# Side-chain changes in a nanobody modelled against SarZ

The target was the HTH-type transcriptional regulator SarZ from Treponema bryantii.

Target sequence: MIFKSSNLTNFGIIYREYVQFINELLKESQLTFADSIFLCNIAVNSGCSQEDISLNLHIDRAAVARSIRKMEECGFVLVSRDKNDSRKKILELSDNGKKLYGMVNSANEERLSALLKGCSQKNAEIFFSVLETCAKNSVDAVL

Starting nanobody (both chains numbered sequentially): EVQLVESGGGVVQPGGSLRLSCVASRIGYRLGPVAWYRQTPGNQRDWLATIDTKGIDLYADSVKGRFTVSRDNAKNTVYLQMNSLRPEDTALYYCRDVLGNYWGQGTLVTVSS

Predicted structure:
Amino acid sequence: MIFKSSNLTNFGIIYREYVQFINELLKESQLTFADSIFLCNIAVNSGCSQEDISLNLHIDRAAVARSIRKMEECGFVLVSRDKNDSRKKILELSDNGKKLYGMVNSANEERLSALLKGCSQKNAEIFFSVLETCAKNSVDAVL
Amino acid sequence: EVQLVESGGGVVQPGGSLRLSCVASRIGYRLGPVAWYRQTPGNQRDWLATIDTKGIDLYADSVKGRFTVSRDNAKNTVYLQMNSLRPEDTALYYCRDVLGNYWGQGTLVTVSS
Repeated sequence: MIFKSSNLTNFGIIYREYVQFINELLKESQLTFADSIFLCNIAVNSGCSQEDISLNLHIDRAAVARSIRKMEECGFVLVSRDKNDSRKKILELSDNGKKLYGMVNSANEERLSALLKGCSQKNAEIFFSVLETCAKNSVDAVL
Repeated sequence: EVQLVESGGGVVQPGGSLRLSCVASRIGYRLGPVAWYRQTPGNQRDWLATIDTKGIDLYADSVKGRFTVSRDNAKNTVYLQMNSLRPEDTALYYCRDVLGNYWGQGTLVTVSS
């Protein structure tokens, strides 16, 4: 019974509701859920390039560039040039970007707690371990 | 249902200060992230500031340095401290519980020259 189609429907429900939740949180910052993915990646990998983000997240370079430009214009991302290669853009969060990242993290913590309400700590740890394996398998190039 | 209640509005001279308060009408409802807005007649509501449950704050450029948002989670209250007020700050001020999408009725601030 582990392989019912309703289990895949549940991933869709969780994802759609999560996207709406983050979009509402970011509305006044003029960012979307998609922008938050890049924001969070820059936060963890301060000093990374746009190419690094595209490779790390398996997302089209043009989409990354457009989001970075938007976040720079909104004052959340700082862009500088690599001293050794002036064509290479180096990314870090501004102070407002760090605050927005903090807000997203707080919201994610609240969301995860709500999703796991009524679950034991042991089962939650197993869930996250399995979820990490699923995410890795989904990204691997067998598709 | 939950409604938010703003208070602390009034008339003040240019350069003056006011502190607005935002509470929930329903006992037991805990405020989430709260945003402040203002509205002048004939215009859309303008976002001013947001504060999350852990006290992280963001500001619109128009009020940065003059306005400070804060919260007291023990009192379930969010505040907007407005300093160096100008005539163009005259508006109806609203708070909003962002994730619950609850609004207040607004409190009027008038800065008379």

All structures were computed, and every statement about binding is a prediction drawn from the modelled interface, not a measurement.

## p.Ile56Leu/p.Arg96Lys

The p.Ile56Leu/p.Arg96Lys variant had much weaker predicted binding than the starting design, which remained the current lead. In the binder's CDR2, Ile56 had rested against target Lys99, Gly102 and Met103, while Arg96 in CDR3 had formed salt bridges to target Glu24 and Glu28. The variant could not be placed reliably. Both changes preserved chemical character, suggesting that shape or reach mattered, but their effects could not be separated.

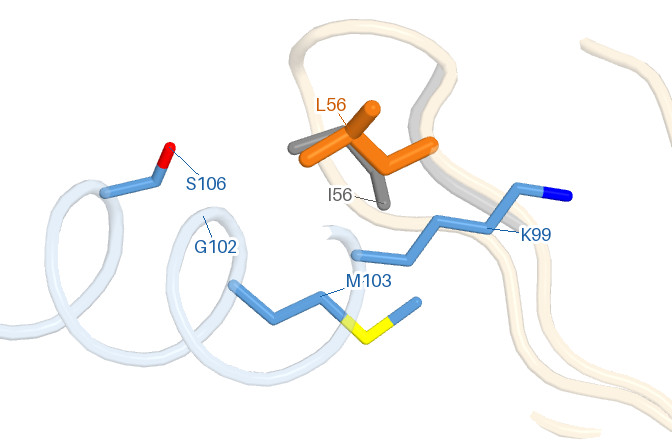
The p.Ile56Leu change near target Lys99, Gly102, Met103 and Ser106, with the old side chain gray, the new one orange and target residues blue. Dashes in these pictures mark polar contacts in a single prediction; the discussion ignores those that don't recur across predictions.

## p.Pro33Met

With p.Pro33Met, predicted binding was stronger, and this variant became the current lead. Pro33 in CDR1 had made no consistent contact, whereas methionine reached target Leu25, plausibly because its long, flexible, nonpolar side chain suited that hydrophobic surface. Binder Thr50 also gained contact with target Met103, and binder Asp52 a hydrogen bond to target Ser106. Binder Lys54 left Ser106, and binder Arg96 no longer lay near the like charge of target Lys27.

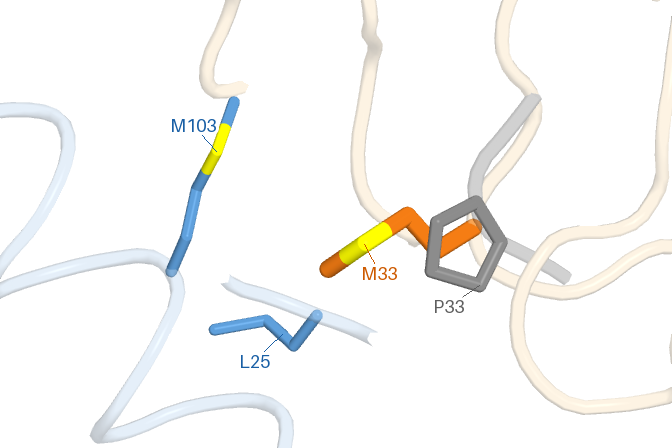
The p.Pro33Met change with target Leu25 and Met103.

## p.Ile56Phe

The p.Ile56Phe change weakened predicted binding greatly and was not kept. Isoleucine had lain across target Lys99, Gly102 and Met103, but phenylalanine yielded no dependable model of the complex. Glycine lets a partner approach a helix closely, and this patch may have fitted the compact, β-branched isoleucine better than a broad ring.

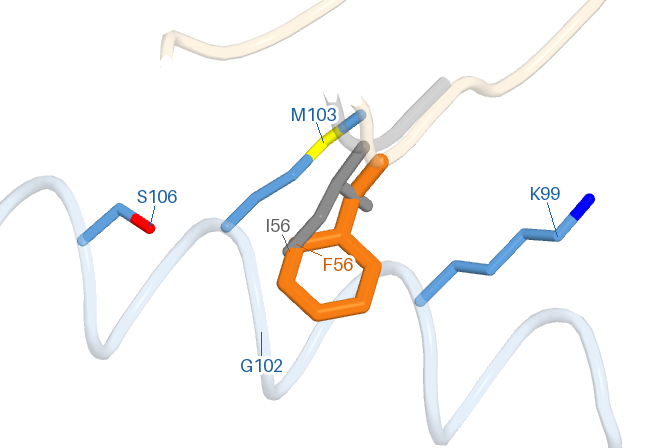
The p.Ile56Phe change with target Lys99, Gly102, Met103 and Ser106.

## p.Met33Val/p.Arg96Gln

Predicted binding for p.Met33Val/p.Arg96Gln was far weaker than for the current lead, and both changes were dropped. Binder Met33 had contacted target Leu25, and binder Arg96 had paired with target Glu24; the variant's placement was uncertain. Valine has less reach than methionine and glutamine lacks a charge, so either change could have been responsible.

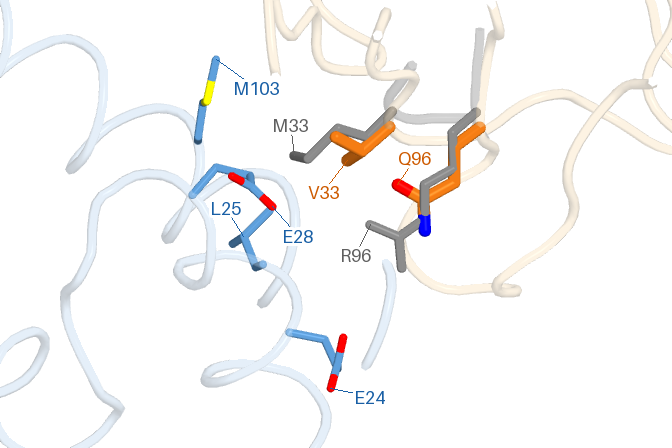
The p.Met33Val/p.Arg96Gln changes with target Glu24, Leu25, Glu28 and Met103.

## p.Lys54Tyr

The p.Lys54Tyr variant showed weaker predicted binding and was set aside. Lys54 in CDR2 had formed a salt bridge with target Glu109. Tyrosine hydrogen-bonded to that glutamate and lay against both it and target Ser106. The added contact apparently did not make up for the lost charge pairing.

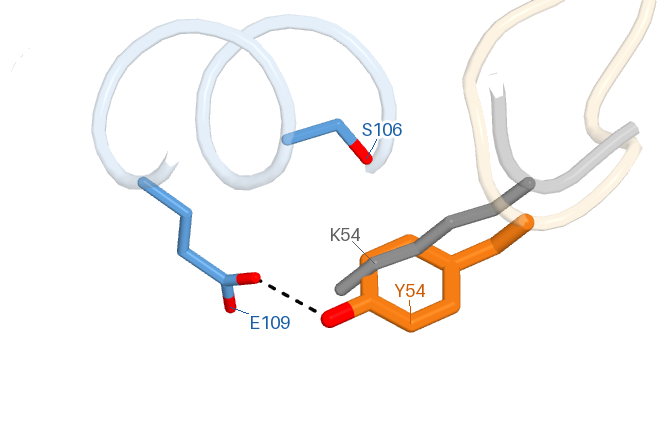
The p.Lys54Tyr change with target Ser106 and Glu109.

## p.Leu58Gly

After p.Leu58Gly, predicted binding was much weaker, so leucine was retained. This CDR2 residue had nestled against target Asn96 and Met103, and with glycine the binder had no well-defined position. Removing the side chain probably left a gap at the interface and may also have loosened the backbone.

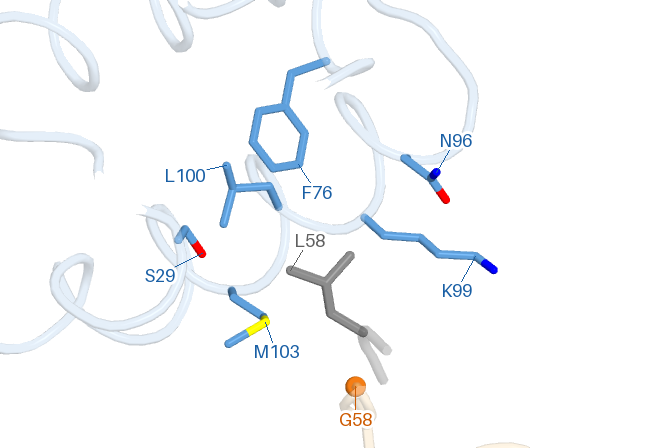
The p.Leu58Gly change among target residues including Asn96, Lys99, Leu100 and Met103.

## p.Thr50Tyr

The p.Thr50Tyr variant was far weaker in predicted binding, and the current lead stood. Thr50 in CDR2 had touched target Met103, whereas the tyrosine variant gave no reliable arrangement of the two chains. A site that accommodated a small threonine may have lacked room for an aromatic ring.

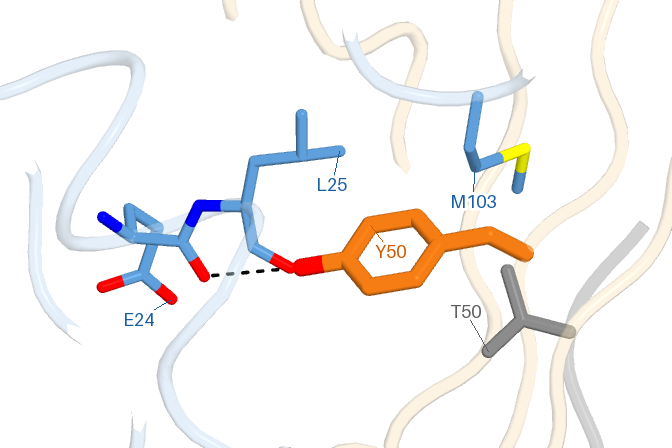
The p.Thr50Tyr change with target Glu24, Leu25 and Met103.

## p.Leu99Thr

Predicted binding became much weaker with p.Leu99Thr, which was discarded. Leu99 in CDR3 had leaned on target Phe21; threonine instead contacted target Glu110 and hydrogen-bonded to it. Binder Arg96 gained packing against target Glu24, while binder Asp52 lost contact with target Met103. The new polar interaction seemed a poor substitute for leucine's hydrophobic fit against the aromatic ring.

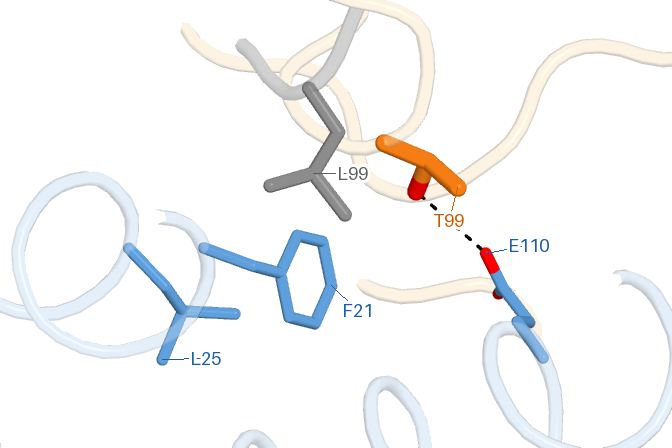
The p.Leu99Thr change with target Phe21, Leu25 and Glu110.

## p.Leu58Tyr/p.Leu99Val

Combining p.Leu58Tyr/p.Leu99Val gave far weaker predicted binding, and neither change was carried forward. Binder Leu58 had met target Asn96 and Met103, and binder Leu99 had met target Phe21. No trustworthy complex emerged for the variant. Tyrosine may have been too bulky or valine too short, but the pair did not distinguish these possibilities.

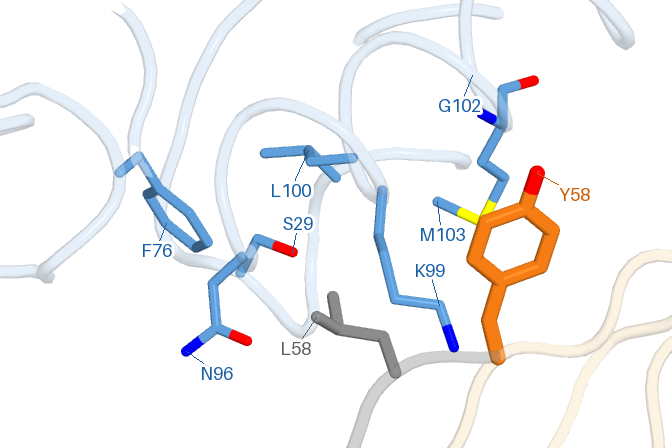
The p.Leu58Tyr change among target residues including Phe76, Asn96, Lys99, Leu100 and Met103.

## p.Val98Ile/p.Gly100Lys

The p.Val98Ile/p.Gly100Lys variant had stronger predicted binding and became the current lead. In CDR3, Val98 had only grazed target Glu24, whereas the larger isoleucine settled against it. Binder Gly100 had lacked a consistent contact, and lysine there formed a salt bridge with target Glu110. Binder Leu99 also reached target Ala107, while binder Thr53 lost a hydrogen bond to Glu110. Closer packing and complementary charge were both plausible contributors, but neither change was tested alone.

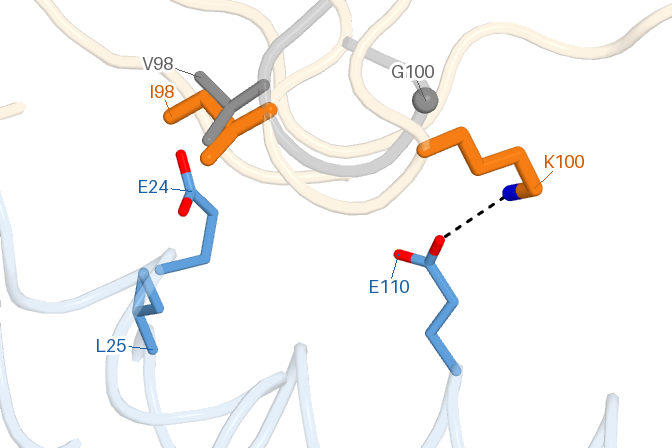
The p.Val98Ile/p.Gly100Lys changes with target Glu24, Leu25 and Glu110.

## p.Arg96Ser

With p.Arg96Ser, predicted binding was much weaker, and arginine was kept. The salt bridge from this CDR3 position to target Glu24 disappeared, serine found no lasting partner, and the binder shifted. Contacts from binder Ile98, Leu99 and Lys100 to target Glu24, Ala107 and Glu110, respectively, were also lost. This suggested that the long, charged arginine helped position the whole loop.

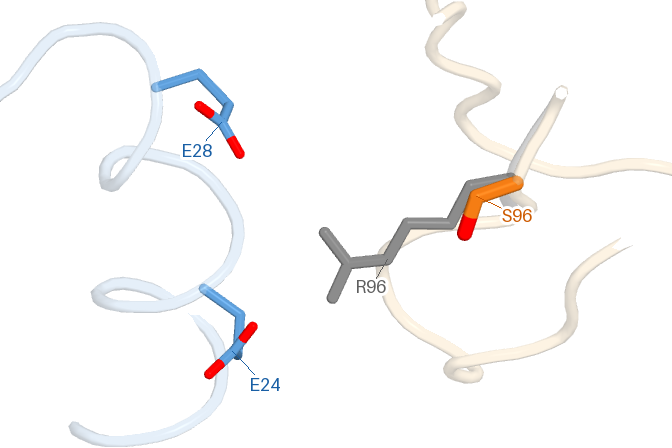
The p.Arg96Ser change with target Glu24 and Glu28.

## p.Ile56Lys/p.Leu58Pro

The p.Ile56Lys/p.Leu58Pro pair made predicted binding far weaker and was not adopted. Binder Ile56 and Leu58 had together covered target Asn96, Lys99, Gly102 and Met103, and the variant could not be positioned with confidence. The new lysine may have been repelled by target Lys99, and proline may have distorted the binder's backbone; their separate contributions were unresolved.

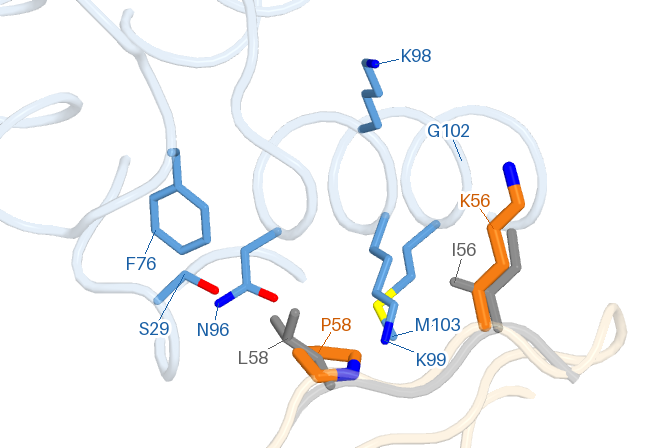
The p.Ile56Lys/p.Leu58Pro variant laid onto the earlier design's pose, near target residues including Asn96, Lys99, Gly102 and Met103.

## p.Asp52Leu/p.Leu99Phe

For p.Asp52Leu/p.Leu99Phe, predicted binding was much weaker, leaving the current lead in place. Asp52 in CDR2 had contacted target Met103 and hydrogen-bonded to target Ser106, while binder Leu99 had fitted against target Phe21, Leu25 and Ala107. The variant's modelled complex was unreliable. Leucine cannot supply that side-chain hydrogen bond, and phenylalanine may have crowded its site, so either could explain the result.

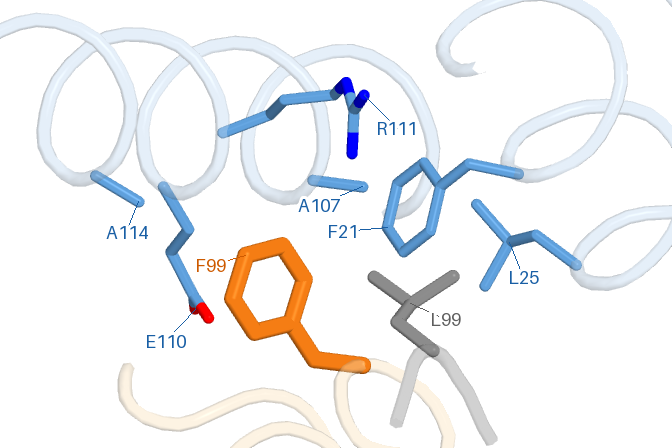
The p.Leu99Phe change among target residues including Phe21, Leu25, Ala107 and Glu110.

## p.Gly32Leu

The p.Gly32Leu change strengthened predicted binding and was carried into the current lead. Gly32 in CDR1 had made no consistent contact, and leucine only brushed target Glu110. Around that glutamate, however, binder Arg30 gained a salt bridge and binder Thr53 and Leu99 gained packing. Binder Lys100 lost its bridge to Glu110, and binder Leu99 left target Leu25. The benefit may have been indirect, with replacement of the flexible glycine reshaping CDR1.

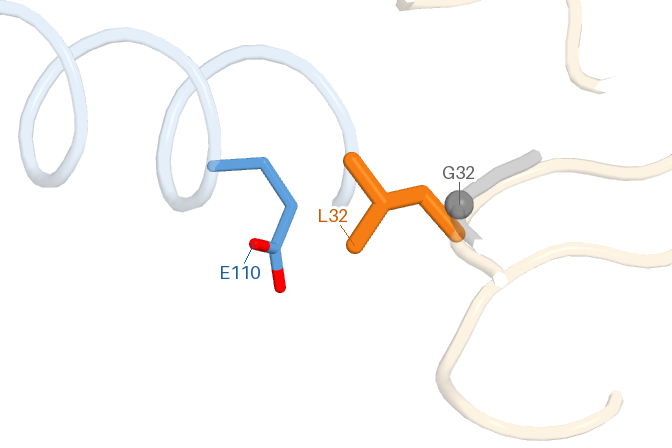
The p.Gly32Leu change with target Glu110.

## p.Thr53Ser/p.Leu58Phe

Predicted binding was far weaker for p.Thr53Ser/p.Leu58Phe, and both changes were discarded. In CDR2, Thr53 had rested on target Glu110, and Leu58 on target Asn96 and Met103. The variant had no convincing placement. Serine removed a methyl group and phenylalanine added bulk; a poor fit at binder position 58 was consistent with the earlier variants there, but was not isolated.

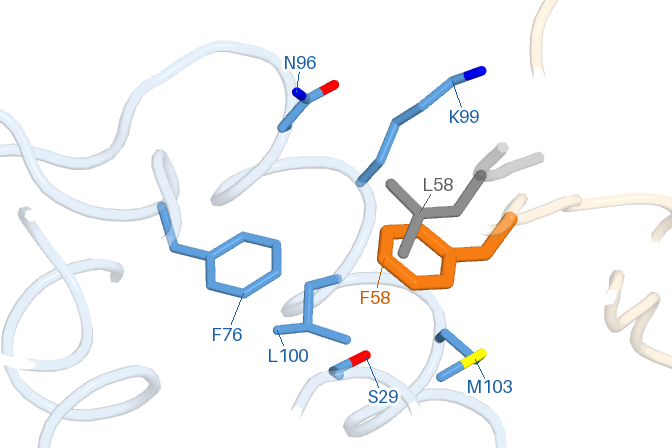
The p.Leu58Phe change among target residues including Phe76, Asn96, Leu100 and Met103.

## p.Arg30Lys

The p.Arg30Lys change left predicted binding essentially unchanged and was not taken forward. Arg30 in CDR1 had formed a salt bridge with target Glu110, whereas lysine made no persistent contact. That bridge therefore appeared to contribute little, although the retained positive charge may still have suited the acidic surroundings.

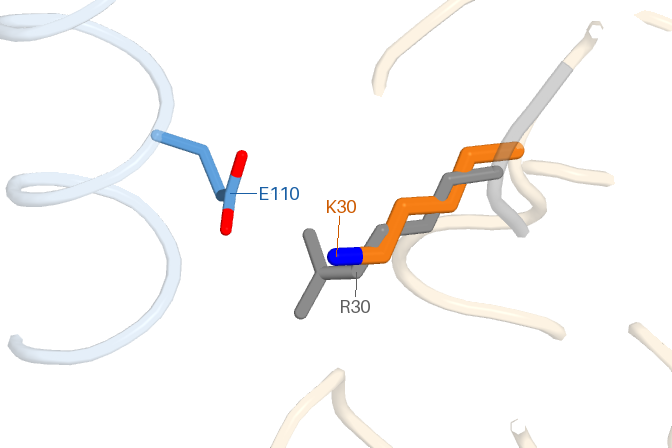
The p.Arg30Lys change with target Glu110.

## p.Arg96Ile

The p.Arg96Ile variant had much weaker predicted binding and did not replace the current lead. Isoleucine lost arginine's salt bridge to target Glu24, made no stable contact of its own, and the binder moved. As with serine, the likely cause was the absence of a long, positively charged side chain facing this acidic patch.

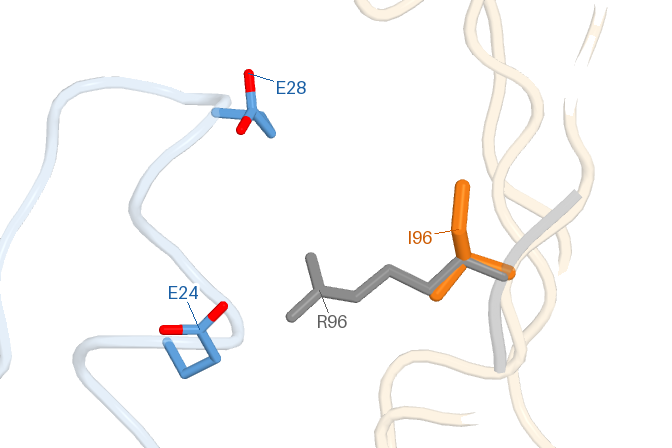
The p.Arg96Ile change with target Glu24 and Glu28.

## Final design

The best design overall carried p.Gly32Leu/p.Pro33Met/p.Val98Ile/p.Gly100Lys. Its predicted binding was far stronger than that of the starting nanobody, and its interface was modelled with confidence.

Final sequence: EVQLVESGGGVVQPGGSLRLSCVASRIGYRLLMVAWYRQTPGNQRDWLATIDTKGIDLYADSVKGRFTVSRDNAKNTVYLQMNSLRPEDTALYYCRDILKNYWGQGTLVTVSS

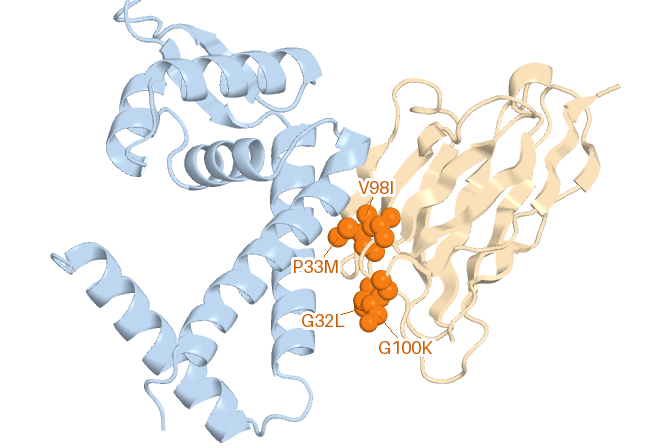
The whole final complex, with the target pale blue, the binder pale orange and side chains that differ from the start shown as orange spheres.

## What the predictions favored for this target

The predictions favored closely fitting aliphatic side chains on the target's helical surface. Binder Met33 reached target Leu25 and Met103, and binder Leu99 met target Phe21, Ala107 and Glu110. Binder Ile56 and Leu58 covered the stretch from target Asn96 to Met103, with the small binder Thr50 also against Met103. Leucine was preferred to glycine at binder position 32, probably indirectly. Binder Ile98 and Lys100 were favored only as a pair, and neither held a firm contact in the final model.

Among charged residues, the predictions favored binder Arg96 opposite target Glu24 and binder Lys54 opposite target Glu109, while binder position 30 accepted arginine or lysine. Binder Asp52 hydrogen-bonded to target Ser106 but was never changed alone. Binder Asp57 paired with target Lys99, and framework Tyr37 and Trp47 met target Glu28, although these binder positions were not varied.

The predictions disfavored aromatic rings at binder positions 50, 54 and 56, removal of the Leu58 side chain, threonine in place of Leu99, and loss of the charge at Arg96. Every variant that altered binder Ile56, Leu58, Arg96 or Leu99 had much weaker predicted binding, though many carried a second change. The gains came from enlarging CDR1 and CDR3 residues that had made little or no contact, while leaving those four in place.